The binder covers a patch of SsrA-binding protein where several strands run beside a helix, mixing exposed hydrophobic side chains with arginines, aspartates and small polar groups.

The target sequence is: MTSTRSAAATAETNGRQRDRVVTTNRRAFHDYLVVDSVEAGLALTGTEIKSIREGKVTISEAYARIDNNELWLVGSHVSPYSHGNRANHDPDRPRKLLVHKRQLRDLRVNIEQKGMTLVPLRLVLRRGRAKVDIGIVRGKKLYDKREASAERQSRRDVERALRDRD

The starting design, a 65-residue minibinder, is: QYAFISFLDWGLAQLKSNPNFTWEFEADFPGFTDEDMSSKEARKAFKEFKKEAKKIAKKRKKAAQ

Modelled complex:
């Protein structure tokens, strides 16, 4: 190994291992209009991070809520880690999402005053730590009931998040 | 079918608007099926996404030097 240029190439390889998409919430991109998103940390136990590194996590039925001035991911499933019987985690426990106070305040406004829903969009590993992109979304079917005329205009740009410009 | 395209639209918007947002080109997309990714529209969208994301990554790499 061992020249300075080889060390730089090794750093390039380590950079590739830094950011890995573990799973993506396909259902969220199918069912909702994604208005915006925020990256949150995810507080995990040691057995949970091991299962997530193996890809044994689902977020398709999860949502985020604010409880006691904290942001929580509810309905995520992290499979038990093999051979960790007594030290293993509850697969379905609510998990704390880590955001700045300013972000939490903005999320609260979106939920309480704008009627938005918070759902996980994807779970990634960044420098070995789990991060979740939390989507601020609206249900398309609610608008369809209230805005029926807009939905029948296929040439109109009313569902832009779902539109393929091509 | 449209879910993957919406995902790519979201990802590109994040790349353009958030300099801390990172995206590595990955051959697989956990959570999406082969059917989601294989349509003519999905392939075209992904080709354009890769082109734009590569430009942004290149500019970010130069700025970080």

All structures and effects on binding described here come from computational prediction, not from experiments at the bench. Each trial mutates the parent sequence, meaning the best design so far, and is compared with it.

## Trial 1: A3F

In the binder's first helix, A3 rests against the target's F29 and H30. What does a ring do here, in A3F?

It is predicted to weaken binding, so A3 stays. F3 also reaches target R26, but the binder shifts and its S6 leaves target F29, suggesting that the ring is too bulky.

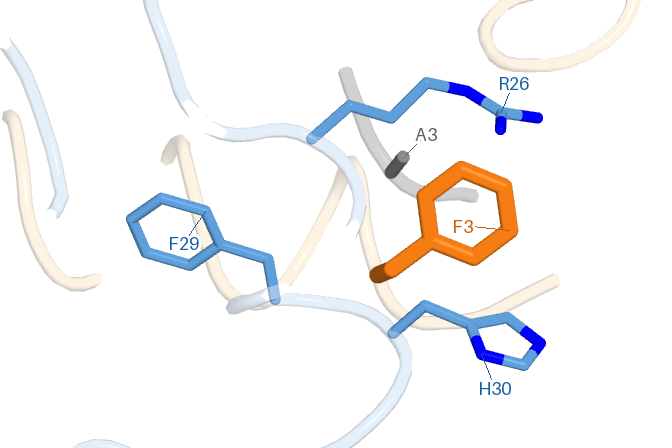
A3F is shown with the old side chain gray, the new one orange, and target R26, F29 and H30 blue. Dashes in these pictures mark polar contacts in a single prediction; a bond that most other predictions lack is treated as absent in the text.

## Trial 2: F21W/F32Y

In the binder's loop, F21 lies against target R122, and F32 against target T24 and R26. How does the aromatic exchange F21W/F32Y fare?

The variant is predicted to bind more weakly and is dropped. W21 still meets R122, but the pose moves, Y32 loses T24, and binder D36 stops packing against R26. Either enlarged side chain could be responsible.

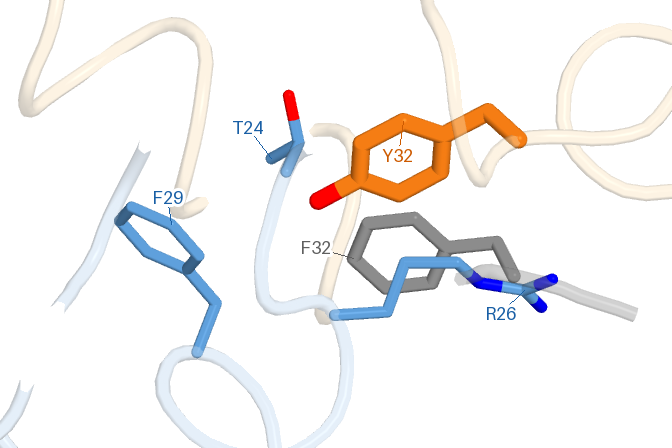
F32Y is shown beside target T24, R26 and F29.

## Trial 3: E26N/D36K

Binder E26, in the loop, grazes target V21, while binder D36, in the second helix, forms a salt bridge with target R26. What follows from E26N/D36K?

The pair is predicted to weaken binding greatly and is discarded. No reliable pose emerges. Lysine facing arginine would replace attraction with repulsion, though E26N may also contribute.

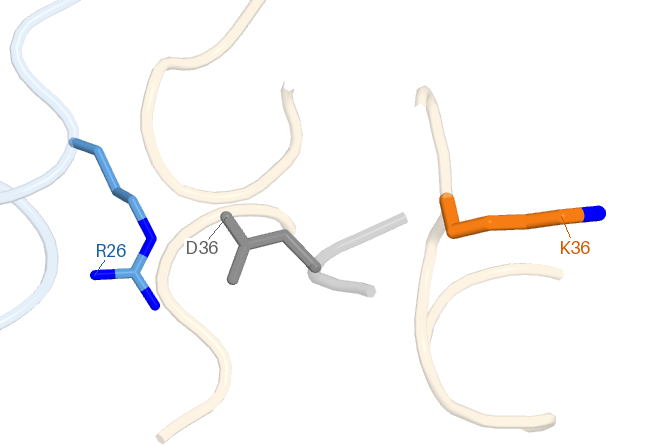
D36K is shown near target R26, with the variant laid onto the parent's pose.

## Trial 4: F21I/D36Q

What about F21I/D36Q, which changes the binder's ring against target R122 and its acid paired with target R26?

This variant is predicted to bind far more weakly, and neither mutation is kept. Its placement is uncertain. Glutamine cannot form a salt bridge and isoleucine offers arginine no flat face, so both losses may matter.

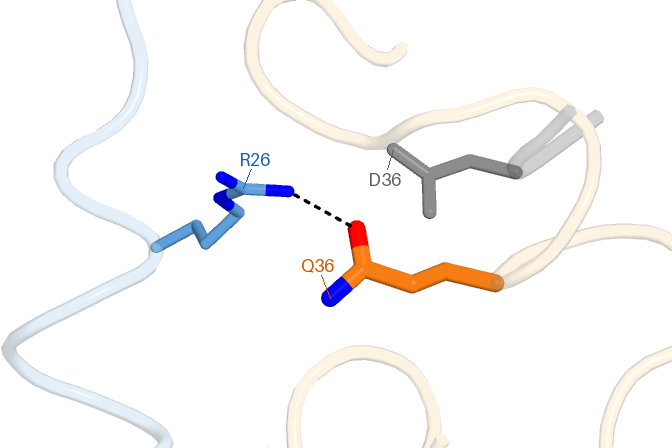
D36Q is shown beside target R26.

## Trial 5: A3K

Back at binder A3, next to target F29 and H30, what does the flexible, charged side chain of A3K do?

It is predicted to weaken binding, and alanine remains. There is no dependable pose to inspect, but setbacks with both lysine and phenylalanine suggest that a small residue fits best.

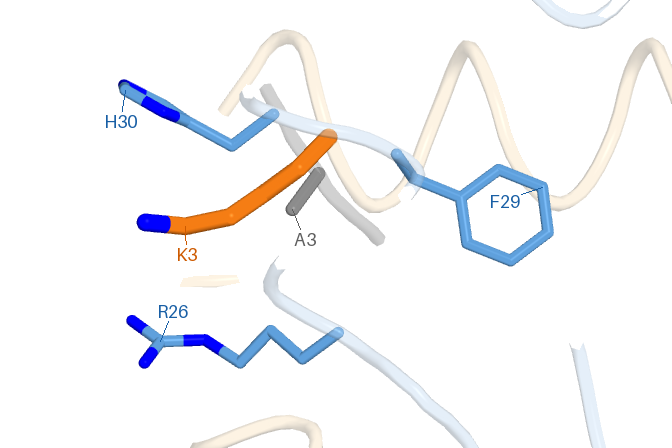
A3K is shown with target R26, F29 and H30.

## Trial 6: F7Y

F7, in the binder's first helix, sits against target T24 and F29. What comes of adding a hydroxyl with F7Y?

The mutation is predicted to strengthen binding and enters the parent sequence. The pose adjusts, and Y7 keeps both contacts while hydrogen bonding to target R122. Tyrosine probably suits a site where a polar partner lies just beyond the ring.

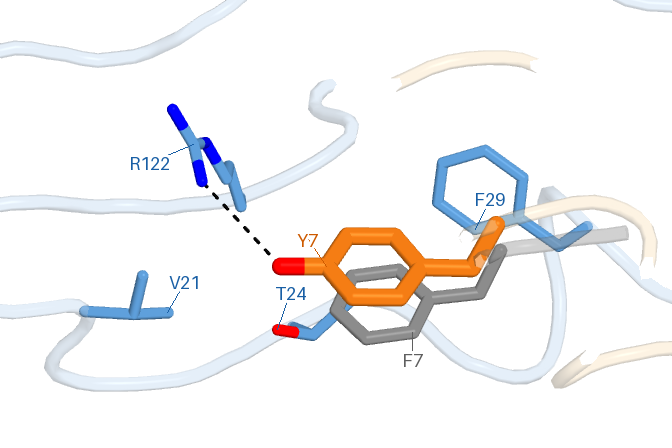
F7Y is shown among target V21, T24, F29 and R122.

## Trial 7: T22K/E24F

In the binder's loop, T22 now only brushes target D19, R122 and R126, while E24 lies against target D19 and R20. Which way does T22K/E24F move binding?

The variant is predicted to bind more tightly and becomes the parent sequence. K22 forms a salt bridge with D19, makes a backbone hydrogen bond to R122 and leans on R126. F24 spreads across target D19, R20, V21, R122, V124 and R126. Elsewhere, binder Q14 gains a hydrogen bond to target D36, while Y7 loses its bond to R122. Better charge pairing and broader burial are both plausible causes.

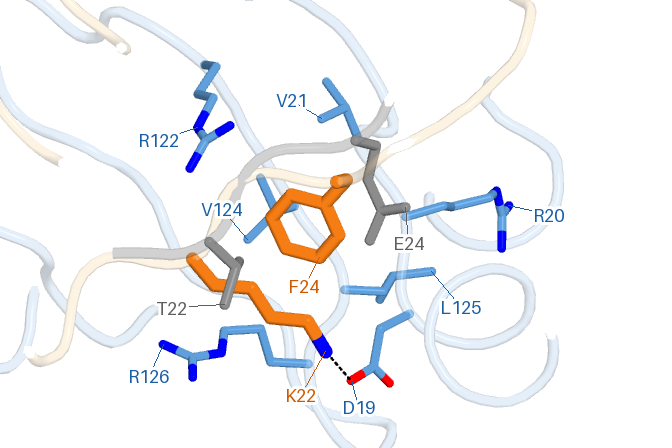
T22K/E24F is shown with target D19, R20, V21, R122, V124 and R126.

## Trial 8: Y7S/Q14N

Along the binder's first helix, Y7 contacts target T24 and F29, and Q14 hydrogen bonds to target D36 and S37. What happens when Y7S/Q14N shortens both?

Together they are predicted to weaken binding sharply, and both are set aside. The binder cannot be placed with confidence. Lost ring packing, lost hydrogen bonds or both could explain it.

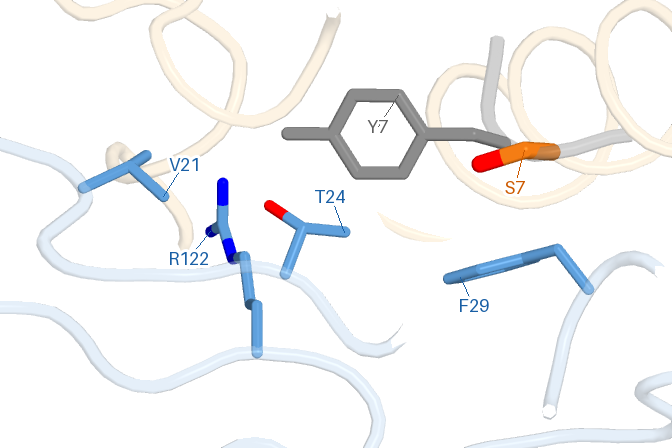
Y7S is shown near target V21, T24, F29 and R122, with the variant laid onto the parent's pose.

## Trial 9: F24Q

Binder F24 covers target D19, R20, V21, R122, V124 and R126. How does the polar replacement F24Q compare?

It is predicted to bind more weakly, so F24 stays. Q24 retains only D19 and R20. Binder K22 loses its salt bridge and Q14 its bond to target D36, although Y7 regains its bond to R122. A broad ring seems better at covering valines and the hydrocarbon stems of arginines.

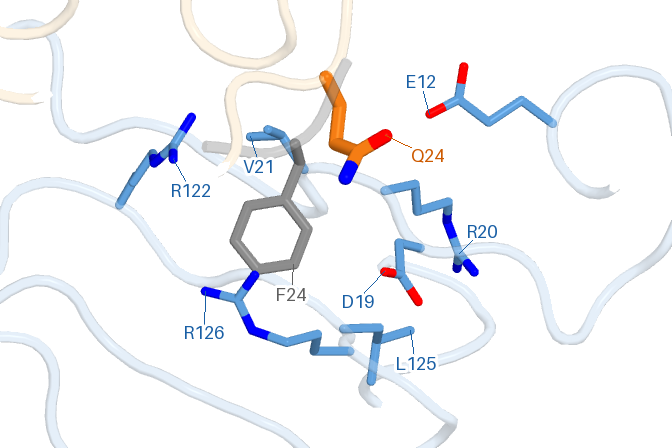
F24Q is shown with target D19, R20, V21, R122 and R126.

## Trial 10: K61R

K61, in the binder's third helix, has no lasting contact with the target. Does K61R make a difference?

Predicted binding is about the same, and K61 is retained. Binder E26 picks up a contact with target R20, but R61 stays unengaged, as might be expected of a conservative swap outside the interface.

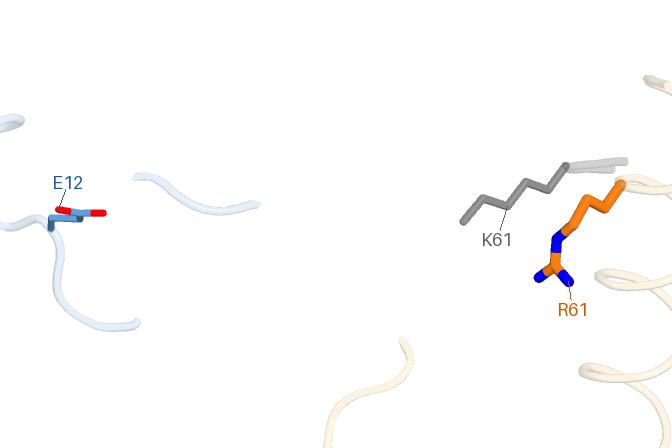
K61R is shown with target E12.

## Trial 11: G31Q

G31, in the binder's loop, skims target T24 and R26. What is the effect of giving it a side chain with G31Q?

The mutation is predicted to weaken binding and is left behind. Q31 hydrogen bonds to target T23 and touches T24, and binder N20 gains a backbone hydrogen bond to target R126. However, binder K22 and F24 lose R126, and binder P30 loses target V22. Glycine may permit a backbone shape that seats the whole loop.

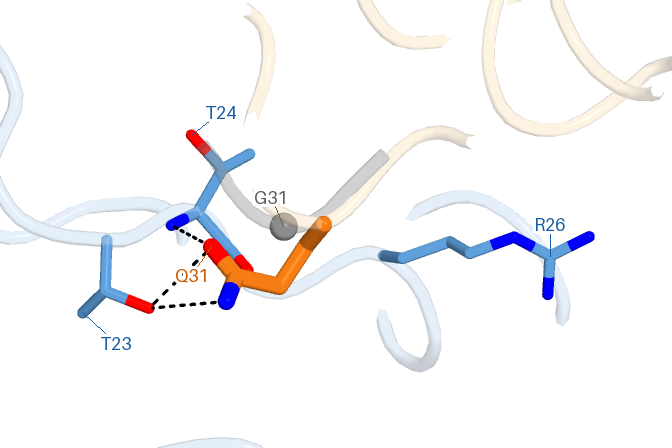
G31Q is shown beside target T23, T24 and R26.

## Trial 12: Q14N

Binder Q14 hydrogen bonds to target D36 and S37. What does Q14N do on its own?

It leaves predicted binding essentially unchanged, and the parent sequence keeps Q14. N14 scarcely reaches S37 and binder W10 loses target V34, while binder Q1 bonds to target H30 and binder E26 meets target R20. The hydrogen bonds of Q14 appear dispensable, pointing to Y7S as the main cost in trial 8.

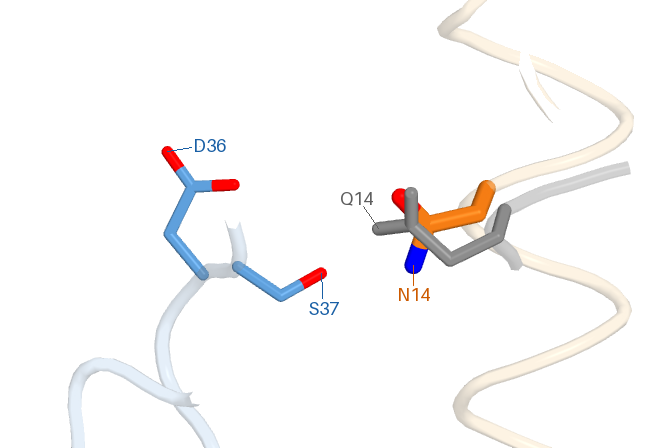
Q14N is shown beside target D36 and S37.

## Trial 13: K22R/F25R

Binder K22 engages target D19, R122 and R126, whereas its loop neighbor F25 makes no consistent target contact. Where does K22R/F25R lead?

The variant is predicted to bind more weakly and is not adopted. R22 preserves the lysine's contacts but brings its positive charge close to R126, and R25 finds no regular partner. Repulsion may be the cause, or losing F25 may unsettle the loop.

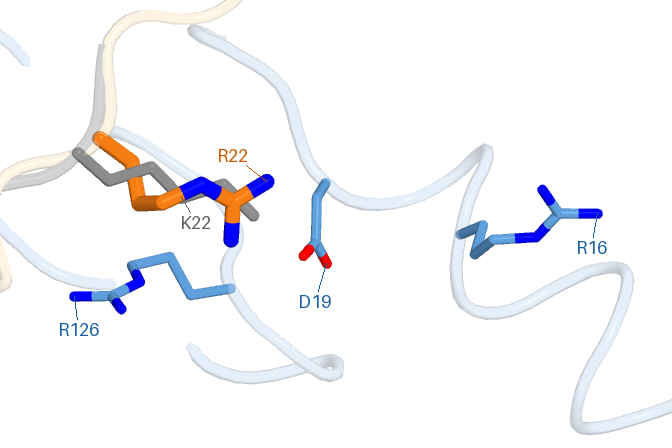
K22R is shown with target R16, D19 and R126.

## Trial 14: F32H

Binder F32 nestles against target T24 and R26. How does the smaller, more polar ring of F32H do?

It is predicted to weaken binding greatly, so F32 remains. H32 only grazes R26, and the binder shifts: its A3 leaves R26, its K22 loses the salt bridge, and its P30 leaves target V22. The hydrophobic ring apparently helps position the wider interface.

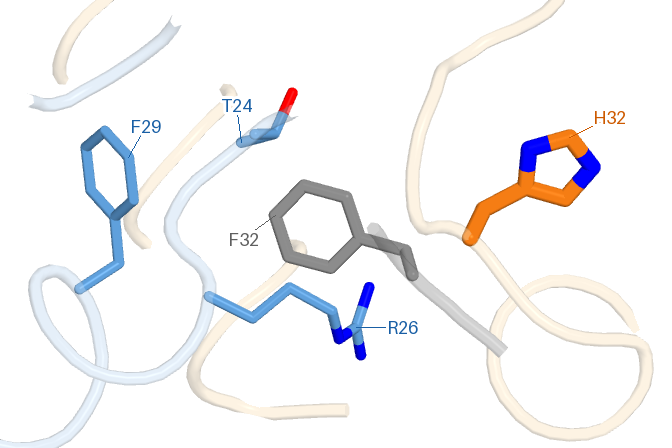
F32H is shown with target T24, R26 and F29.

## Trial 15: W23S/F32S

In the binder's loop, W23 lightly touches target R122, while F32 covers target T24 and R26. What if both become serine, in W23S/F32S?

The result is predicted to bind much more weakly and is dropped. In an altered pose, S23 has no stable target contact and S32 hardly reaches R26. Binder A3 loses R26, and F24 loses target R20 and V124. This fits a need for phenylalanine at binder position 32, though W23S may share the cost.

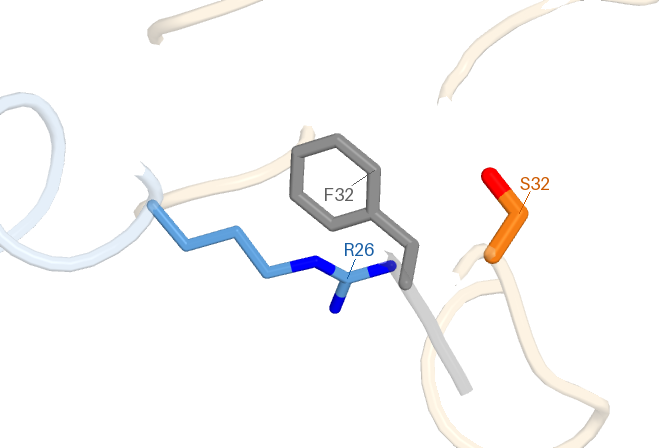
F32S is shown near target R26, with the parent laid onto the variant's pose.

## Trial 16: F24Y

Binder F24 spans target D19 to V21, along with R122, V124 and R126. Does the added hydroxyl of F24Y matter?

The variant is predicted to bind about as tightly, and F24 is kept. Y24 holds all those contacts except R126, and binder E26 gains target R20. The shared aromatic ring seems to be what counts.

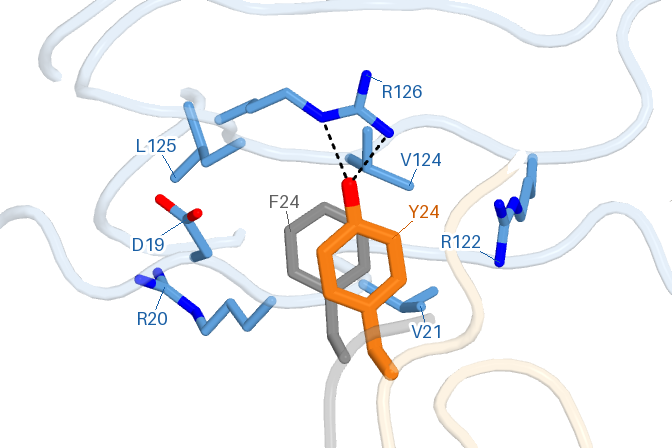
F24Y is shown among target D19, R20, V21, R122, V124 and R126.

## Trial 17: F21L

Binder F21 leans on target R122. What happens with F21L, still hydrophobic but no longer aromatic?

The mutation is predicted to weaken binding, so F21 stays. L21 leaves R122 and merely brushes target R126. As the pose shifts, binder Y7 and W23 engage R122, but K22 loses its backbone bond to R122 and its contact with R126, and Q14 loses its bond to target D36. A phenyl ring probably fits against the arginine better than a branched chain does.

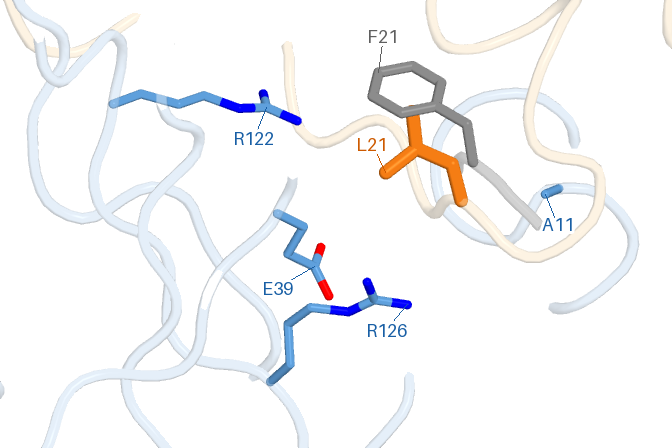
F21L is shown near target E39, R122 and R126, with the parent laid onto the variant's pose.

## What this target wants

The best design carries F7Y/T22K/E24F and is predicted to bind far more tightly than the start, with a confidently modelled interface.

Its sequence is: QYAFISYLDWGLAQLKSNPNFKWFFEADFPGFTDEDMSSKEARKAFKEFKKEAKKIAKKRKKAAQ

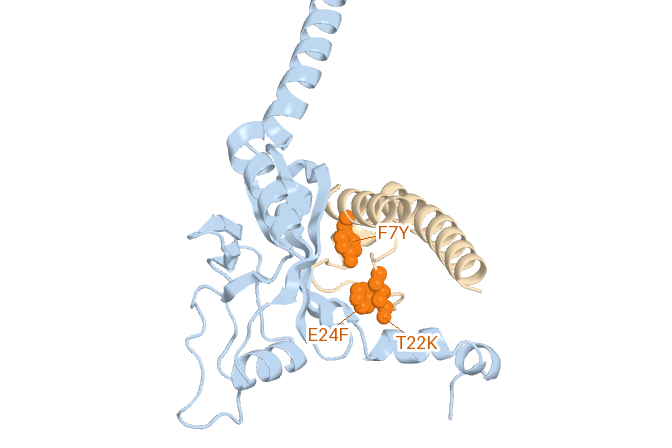
The final complex shows the target in pale blue, the binder in pale orange, and the F7Y/T22K/E24F side chains as orange spheres.

On the binder's first helix, the predictions favor a small residue at position 3 and tyrosine at 7, both against target F29. Binder W10 reaches across target F29, V34, S37, L121, R122 and D133, and the loop's P30 makes backbone hydrogen bonds with target T24, although no trial tests either.

In the binder's loop, they favor rings against the target's arginines and their neighbors: phenylalanine at 21 for R122, phenylalanine or tyrosine at 24 for the patch around V21 and V124, and phenylalanine at 32 for T24 and R26. Glycine is preferred at 31. They also favor complementary charges, binder K22 with target D19 and binder D36 with target R26, though that evidence comes from paired mutations. Binder positions 14 and 61 tolerate conservative changes.

The predictions argue against bulk at binder position 3, removing the interface rings, and probably crowding positive charge against the target's arginines. A new local contact is also a poor trade when it loosens packing elsewhere.